# Mutations in a minibinder against a YubB ferredoxin-like domain

The starting design is a helical minibinder of 90 residues, set against a patch of helix, strand and loop on a YubB ferredoxin-like domain-containing protein from Bacteroidota.

Target: MADWCYNNVLFEGEYLLILQIKELFVLMAEKEKQEKKGQLPDWIKADEGYFFDICWDECDTLTYQTKYRPNINRLAEIANEYDCHFECQYEELANGRYGKATYIEGIFEHIYLEAKDFQKIHFDENTDQYHFEGETYESQNDLLEMMLERKITGLMNNNQNPPS

Starting design: DLLDEVLKFKDKKEKVEFLMNYYREEFKEYKKSLKEKGIDISNYSEKELELIYIKMQMLKLAREYAKQGKEESARQVKSIIREIKEVMKQ

Modelled complex:
């Protein structure tokens, strides 16, 4: 049993600077294999938020694990160092963590499902299906993604309702 | 539609050549903007930068299709991204 939080990150910004971030994470992945421990960039002095199981894929998506919760502050430090931005989606379902953090165009937002959101889901062991609002889902991740997107859309609508 | 035009080619080198031609003028402006921003490009050949640029454009396109819920189109663009990377390695 592991309390690993899975992180899926896309960096945004000038692409040649994003490739420098890639070089950083490729080196960190190599160091992780050699040292067999979580990694931080050498210039970050923190005692938490280490990156584990680091992979930069063919479509320039960064994936990694963190212990218990997402390391959003460490991502922000890296993005700021390279004058870039990011979108991070994360999950740690054993402790009810599912959310999205974005830092785009100088705006930081972090939106996540809360205990009350998870309490609305019923898993039927007999059918291996998830029930939510009278509908059924075979994929938990598809359900959680839809729930999160509704929450994001609802908050965007509230923020756009206006001033005068 | 750009995706439909690229998919008319079966050969990855032909797809890449089409994309390089399609983006040629935008690439010239991109290269100028890198210099204006003071971003050092001296370690890249012209061809390397052009391949990077079309890859960048395809990544943006894949994300736009995914945002629109057009998952099959997004998947097809991701396949093109893989082909661009294969050409970059040659």
């Amino acid at each position: 049993m592991a309390d690993w939080c899975y992180n899926n990150v896309l960096f945004e910004g000038e692409y040649l600077l994003i490739l420098q971030i890639k070089e950083l994470f490729v080196l960190m992945a190599e160091k992780e294999k050699q040292e067999k421990k979580g990694q931080l960039p050498d210039w970050i002095k923190a005692d938490e938020g280490y990156f584990f199981d680091i992979c930069w894929d063919e479509c320039d998506t960064l994936t990694y694990q963190t212990k218990y919760r997402p390391n959003i502050n460490r991502l922000a430090e890296i993005a700021n160092e390279y004058d870039c931005h990011f979108e991070c989606q994360y999950e740690e379902l054993a402790n009810g963590r599912y959310g999205k953090a974005t830092y785009i165009e100088g705006i930081f937002e972090h939106i996540y499902l809360e205990a009350k959101d998870f309490q609305k889901i019923h898993f039927d062991e007999n059918t291996d299906q998830y029930h939510f609002e009278g509908e059924t889902y075979e994929s938990q991740n598809d359900l959680l993604e839809m729930m999160l997107e509704r929450k994001i859309t609802g908050l965007m609508n509230n923020n756009q309702n206006p001033p005068s | 539609d750009l995706l439909d035009e690229v998919l008319k080619f079966k050969d990855k080198k032909e797809k890449v050549e089409f994309l390089m031609n399609y983006y040629r003028e935008e690439f010239k402006e991109y290269k100028k903007s890198l210099k204006e921003k003071g971003i050092d490009i001296s370690n890249y050949s012209e061809k390397e930068l052009e391949l990077i640029y079309i890859k960048m454009q395809m990544l943006k396109l894949a994300r736009e299709y995914a945002k629109q819920g057009k998952e099959e189109s997004a998947r097809q663009v991701k396949s093109i991204i893989r082909e661009i990377k294969e050409v970059m390695k040659q």

Binder helix 2 and the following loop meet target E14 and L16. Helix 3 lies across target Y15 and reaches L10 and C59, while helix 4 faces target E58, C59 and K22.

All structures and binding effects here are evaluated in silico, not measured. Each variant carries mutations in the binder and is compared with the reference, the best design so far.

## L34F, R63L and R82L

Binder L34 rests against target E14 and L16, R63 lies on target L10, and R82 forms a salt bridge with target E58. Mutating all three is predicted to be severely damaging, and the starting design remains the reference. No reliable pose emerges. Crowding by phenylalanine and the loss of positive charge are both plausible causes.

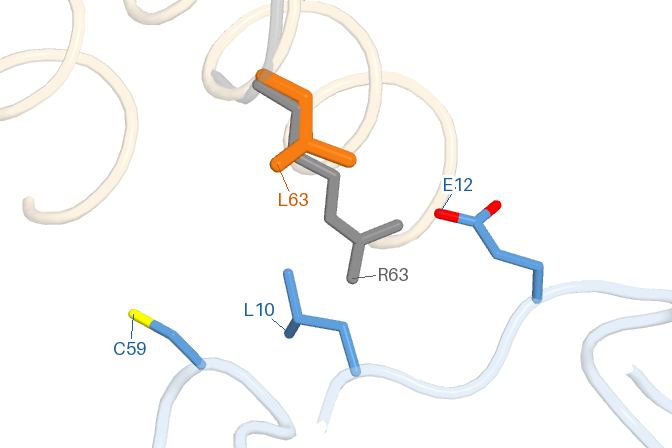
R63L overlaid on the reference pose, with the old side chain gray, the new one orange, and target L10, E12 and C59 blue. Dashes in these pictures mark polar contacts in a single prediction; only those that persist from model to model count as bonds in the text.

## I52V

I52, in binder helix 3, nestles against target Y15 and L16. Shortening it to valine is expected to reduce affinity, so isoleucine stays. The variant's placement is uncertain, but losing a carbon may loosen the fit against these hydrophobic side chains.

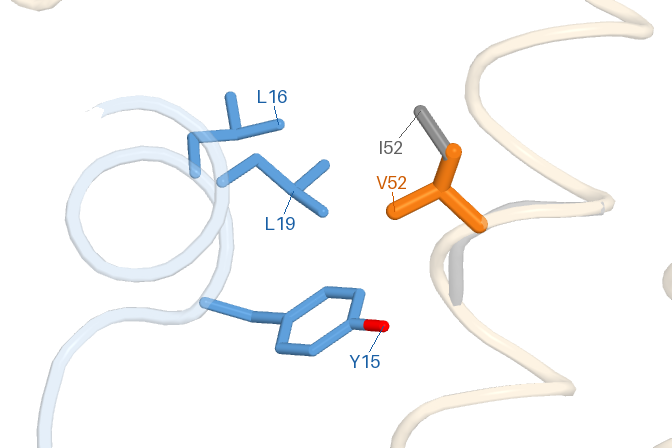
I52V overlaid on the reference pose, beside target Y15, L16 and L19.

## L34F and K85R

Binder L34 contacts target E14 and L16, while K85 sits near the like charge of target K22. The calculation strongly disfavors this pair, which is dropped without yielding a dependable pose. Arginine preserves the possible repulsion. L34F is shared by two poor variants, suggesting that its ring fits badly, though neither isolates it.

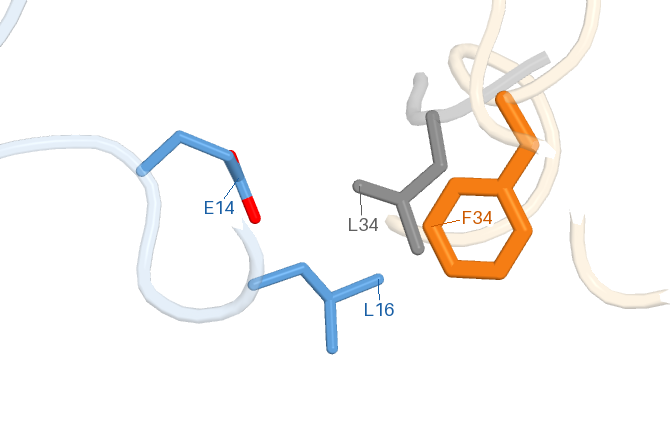
L34F overlaid on the reference pose, beside target E14 and L16.

## N43K

N43 lies in the loop between binder helices 2 and 3 and has no lasting contact with the target. Lysine here is expected to enhance affinity, and this variant becomes the reference. K43 has no consistent partner either, so the contacts do not explain the gain.

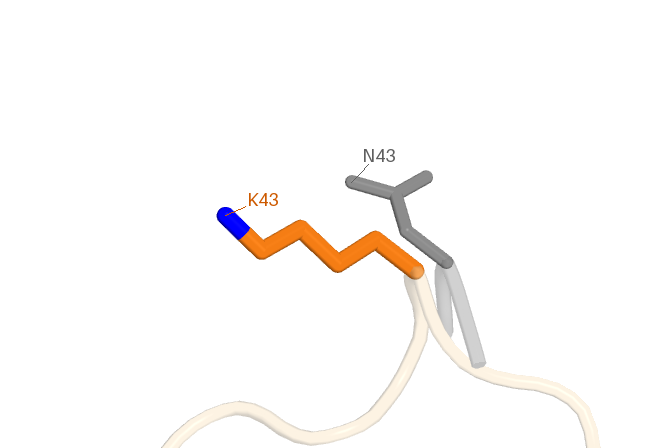
N43K, with no target residue near enough to draw.

## R63W

Binder R63, in helix 3, leans on target L10. Tryptophan is predicted to be highly damaging and is not kept. The complex cannot be modelled confidently. A rigid, bulky ring may not fit where flexible arginine does, and the lost charge may also matter.

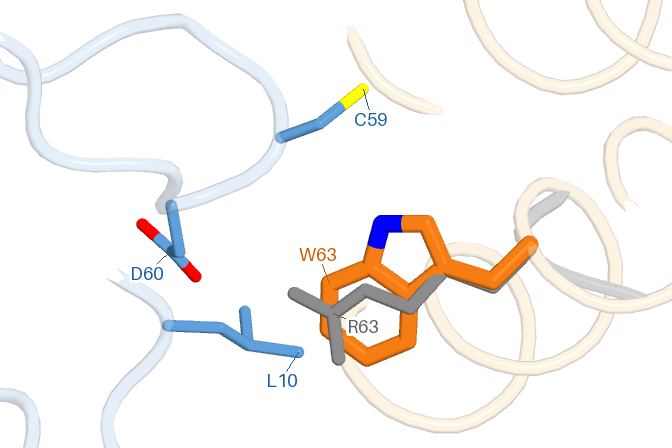
R63W overlaid on the reference pose, near target L10, C59 and D60.

## E25K, Q57L and K85H

Binder E25 in helix 2 and Q57 in helix 3 do not engage the target consistently, while K85 in helix 4 is close to target K22. Together these mutations are strongly favored by the calculation, and all enter the reference. H85 grazes target E58, and the position's like-charge pairing is gone. Relief of repulsion is a plausible contribution, but the credit cannot be divided among the three.

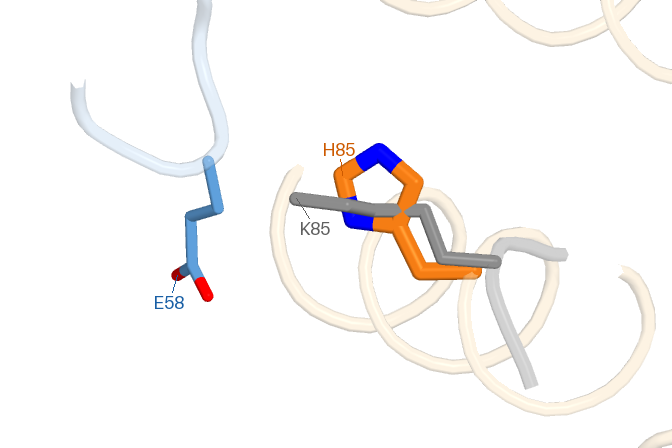
K85H beside target E58.

## K55P

In the reference, binder K55 hydrogen-bonds to target Y15 and forms a salt bridge with target D60, although it also lies near target K22. Proline is expected to reduce affinity sharply and is discarded. No trustworthy pose results, possibly because proline, which lacks a backbone amide hydrogen, distorts helix 3.

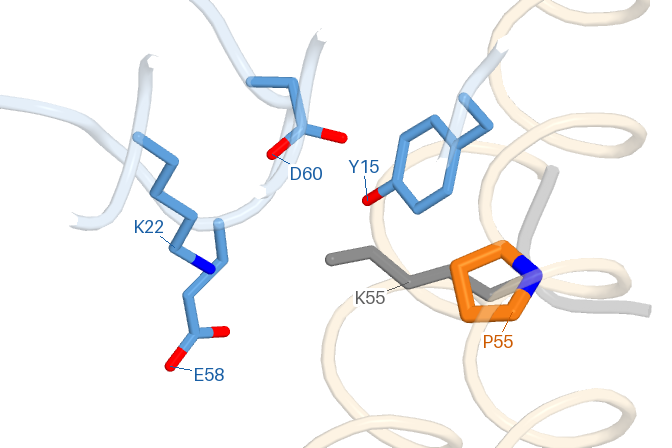
K55P with target Y15, K22, E58 and D60.

## K43N

Binder K43 now brushes target E23. Returning to asparagine is predicted to be tolerated, with essentially no change, and the reference keeps lysine. The faint contact disappears, which suggests that it contributes little and that lysine's earlier benefit depends on the surrounding sequence.

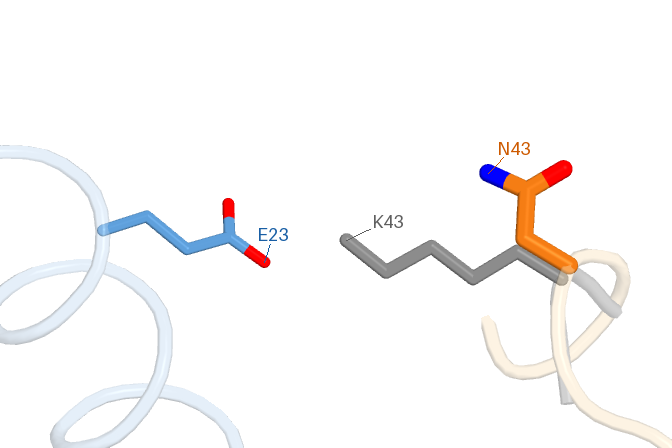
K43N near target E23.

## K43G and L49V

Binder K43 just reaches target E23, and L49 in helix 3 sits against target L16. This combination is heavily disfavored by the calculation and is set aside. Neither new residue holds a target contact, and binder R63 loses a hydrogen bond to the backbone of target C59. New packing of binder I39 against target L17, and binder K55 against target Y15, does not compensate. Poorer coverage of target L16 is a likely cause, though glycine may also loosen the loop.

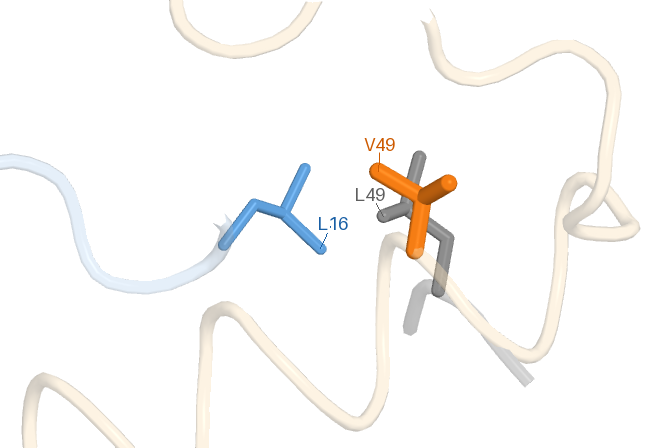
L49V beside target L16.

## I81L

I81, in binder helix 4, makes only glancing contact with target E58. Its isomer leucine is predicted to be damaging, leaving the reference unchanged. The light contact is lost. It seems too slight to explain the result alone, and the different branching may alter how the helix sits.

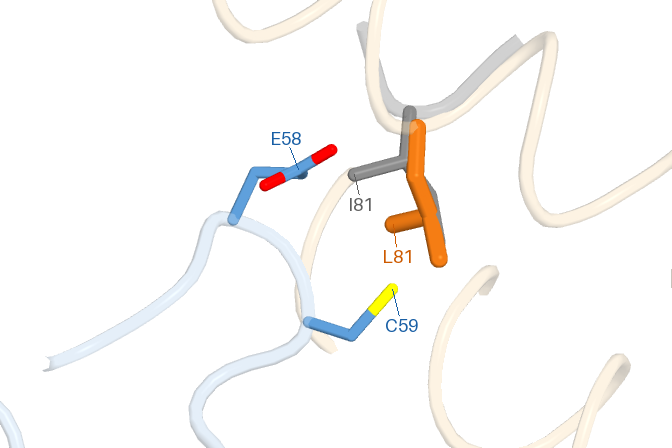
I81L with target E58 and C59.

## K55A

This mutation trims binder K55, the partner of target Y15 and D60, to a methyl group. A large drop in affinity is expected, and alanine is not adopted. A55 scarcely reaches target Y15, and binder R63 loses its hydrogen bond to the target C59 backbone. The cost could reflect removing lysine's interactions without supplying any bulk in their place.

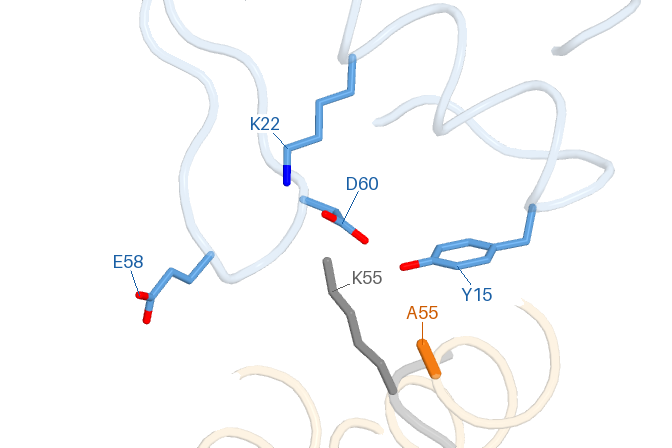
K55A with target Y15, K22, E58 and D60.

## D11T and K28E

Neither binder D11, in a loop, nor K28, in helix 2, has a regular target partner. The pair is predicted to be neutral and is not carried forward. Both replacements also stay out of contact, consistent with the lack of effect.

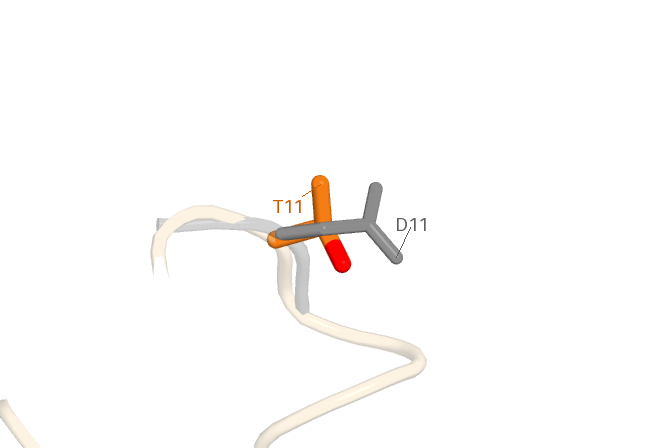
D11T, with no target residue within drawing range.

## Y30F, R63E and R82E

Binder Y30 hydrogen-bonds to target E14, R63 contacts target L10 and the C59 backbone, and R82 pairs with target E58. The calculation strongly disfavors the triple mutation, so the reference stands. The pose is unresolved, but the chemistry suggests reasons: phenylalanine lacks the hydrogen-bonding hydroxyl, and the glutamates bring negative charge toward an acidic patch.

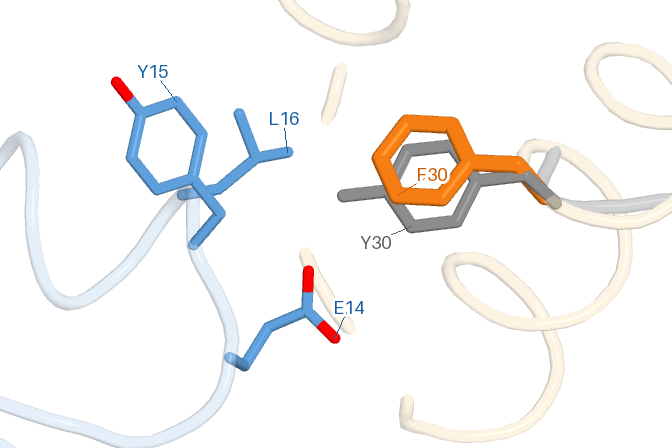
Y30F overlaid on the reference pose, near target E14, Y15 and L16.

## I39M, Y44L and L49F

Binder I39, Y44 and L49 cluster around target L16, with I39 also touching target E14. Reshaping this cluster is expected to reduce affinity greatly, and none of the mutations is retained. There is no credible pose to inspect. All the replacements are hydrophobic, so shape probably matters here as well as nonpolar character.

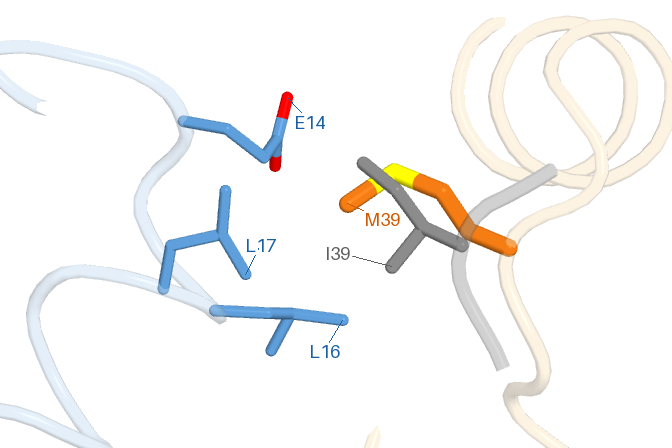
I39M overlaid on the reference pose, near target E14, L16 and L17.

## I41T and K55L

Binder loop residue I41 skims target L16, while K55 bonds with target Y15 and D60 close to the positive charge of target K22. The pair is predicted to be advantageous and becomes the reference. T41 still skims target L16, and L55 only lightly touches target Y15. Leucine may remove repulsion while keeping bulk that alanine lacks and a helix that proline would disturb. The contacts alone do not explain the gain, however, and I41T may contribute.

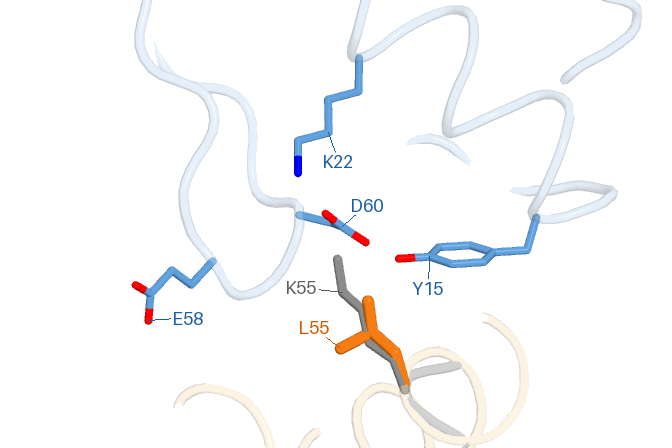
K55L with target Y15, K22, E58 and D60.

## L34V

L34, in binder helix 2, lies against target E14 and L16. Valine is expected to leave affinity about the same, and leucine remains in the reference. V34 holds on to target L16 but not E14, while binder I39 gains contact with target L17, perhaps offsetting the loss.

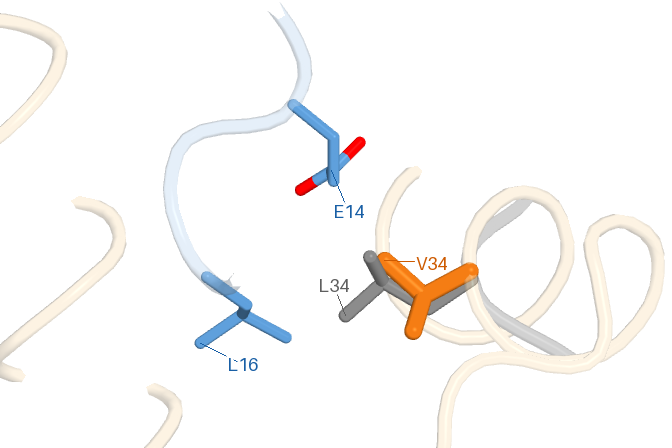
L34V beside target E14 and L16.

## I80V

Binder I80, in helix 4, makes no persistent target contact. The calculation neither favors nor disfavors valine, and the mutation is not taken up. V80 likewise stays clear of the target, and the binder apparently accommodates the smaller side chain.

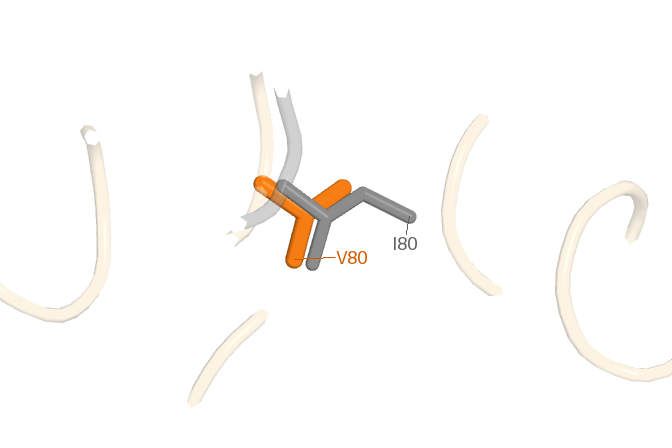
I80V, with no target residue close enough to show.

## L55K, A66E and K67R

In binder helix 3, L55 grazes target Y15, while A66 and K67 have no settled target partners. These mutations together are predicted to be damaging and are not kept. The restored K55 lies near target K22 without regaining its earlier bonds, and binder H85 loses a hydrogen bond to the backbone of target E58. Renewed repulsion may be responsible, although the other two mutations cannot be excluded.

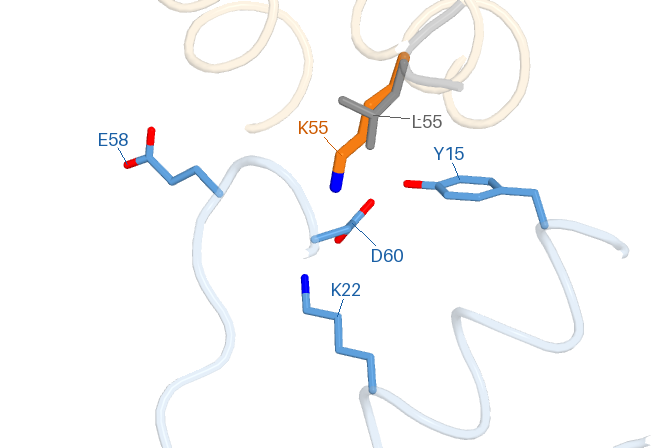
L55K with target Y15, K22, E58 and D60.

## The final design: E25K, I41T, N43K, K55L, Q57L and K85H

The best design overall is the reference established by I41T and K55L. Its interface is modelled confidently, and the calculation favors it over the starting design by a wide margin.

Final design: DLLDEVLKFKDKKEKVEFLMNYYRKEFKEYKKSLKEKGIDTSKYSEKELELIYILMLMLKLAREYAKQGKEESARQVKSIIREIHEVMKQ

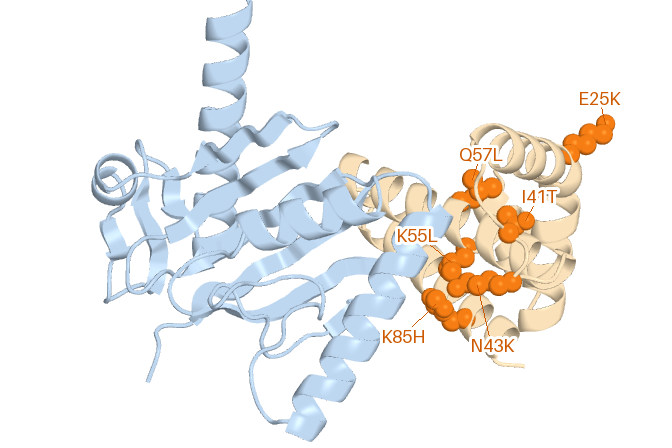
The whole final complex, with the target pale blue, the binder pale orange, and side chains that differ from the start as orange spheres.

## What the target wants from a binder

The predictions favor a closely fitted hydrophobic surface around target Y15 and L16. Binder L34, I39, Y44 and L49 surround target L16, binder M56 and L59 cover target Y15, and binder I52 spans both. Isoleucine is preferred to valine at position 52 and to leucine at 81, whereas position 34 accepts leucine or valine.

Around this core, the favored design offers hydrogen-bond donors and positive charges. Binder Y30 and K37 engage target E14, binder R82 and H85 engage target E58, and binder R63 lies on target L10 while bonding to the target C59 backbone. Binder K43 forms a salt bridge with target E23 in the final model, though lysine's predicted benefit varies with context. Near target K22, the preferred combinations replace lysine with leucine at binder position 55 and histidine at 85.

The predictions argue against proline or alanine at binder position 55 and tryptophan at 63. On the less direct evidence of combined mutations, they also discourage phenylalanine at 34, replacing L49, and giving up the arginines at 63 and 82.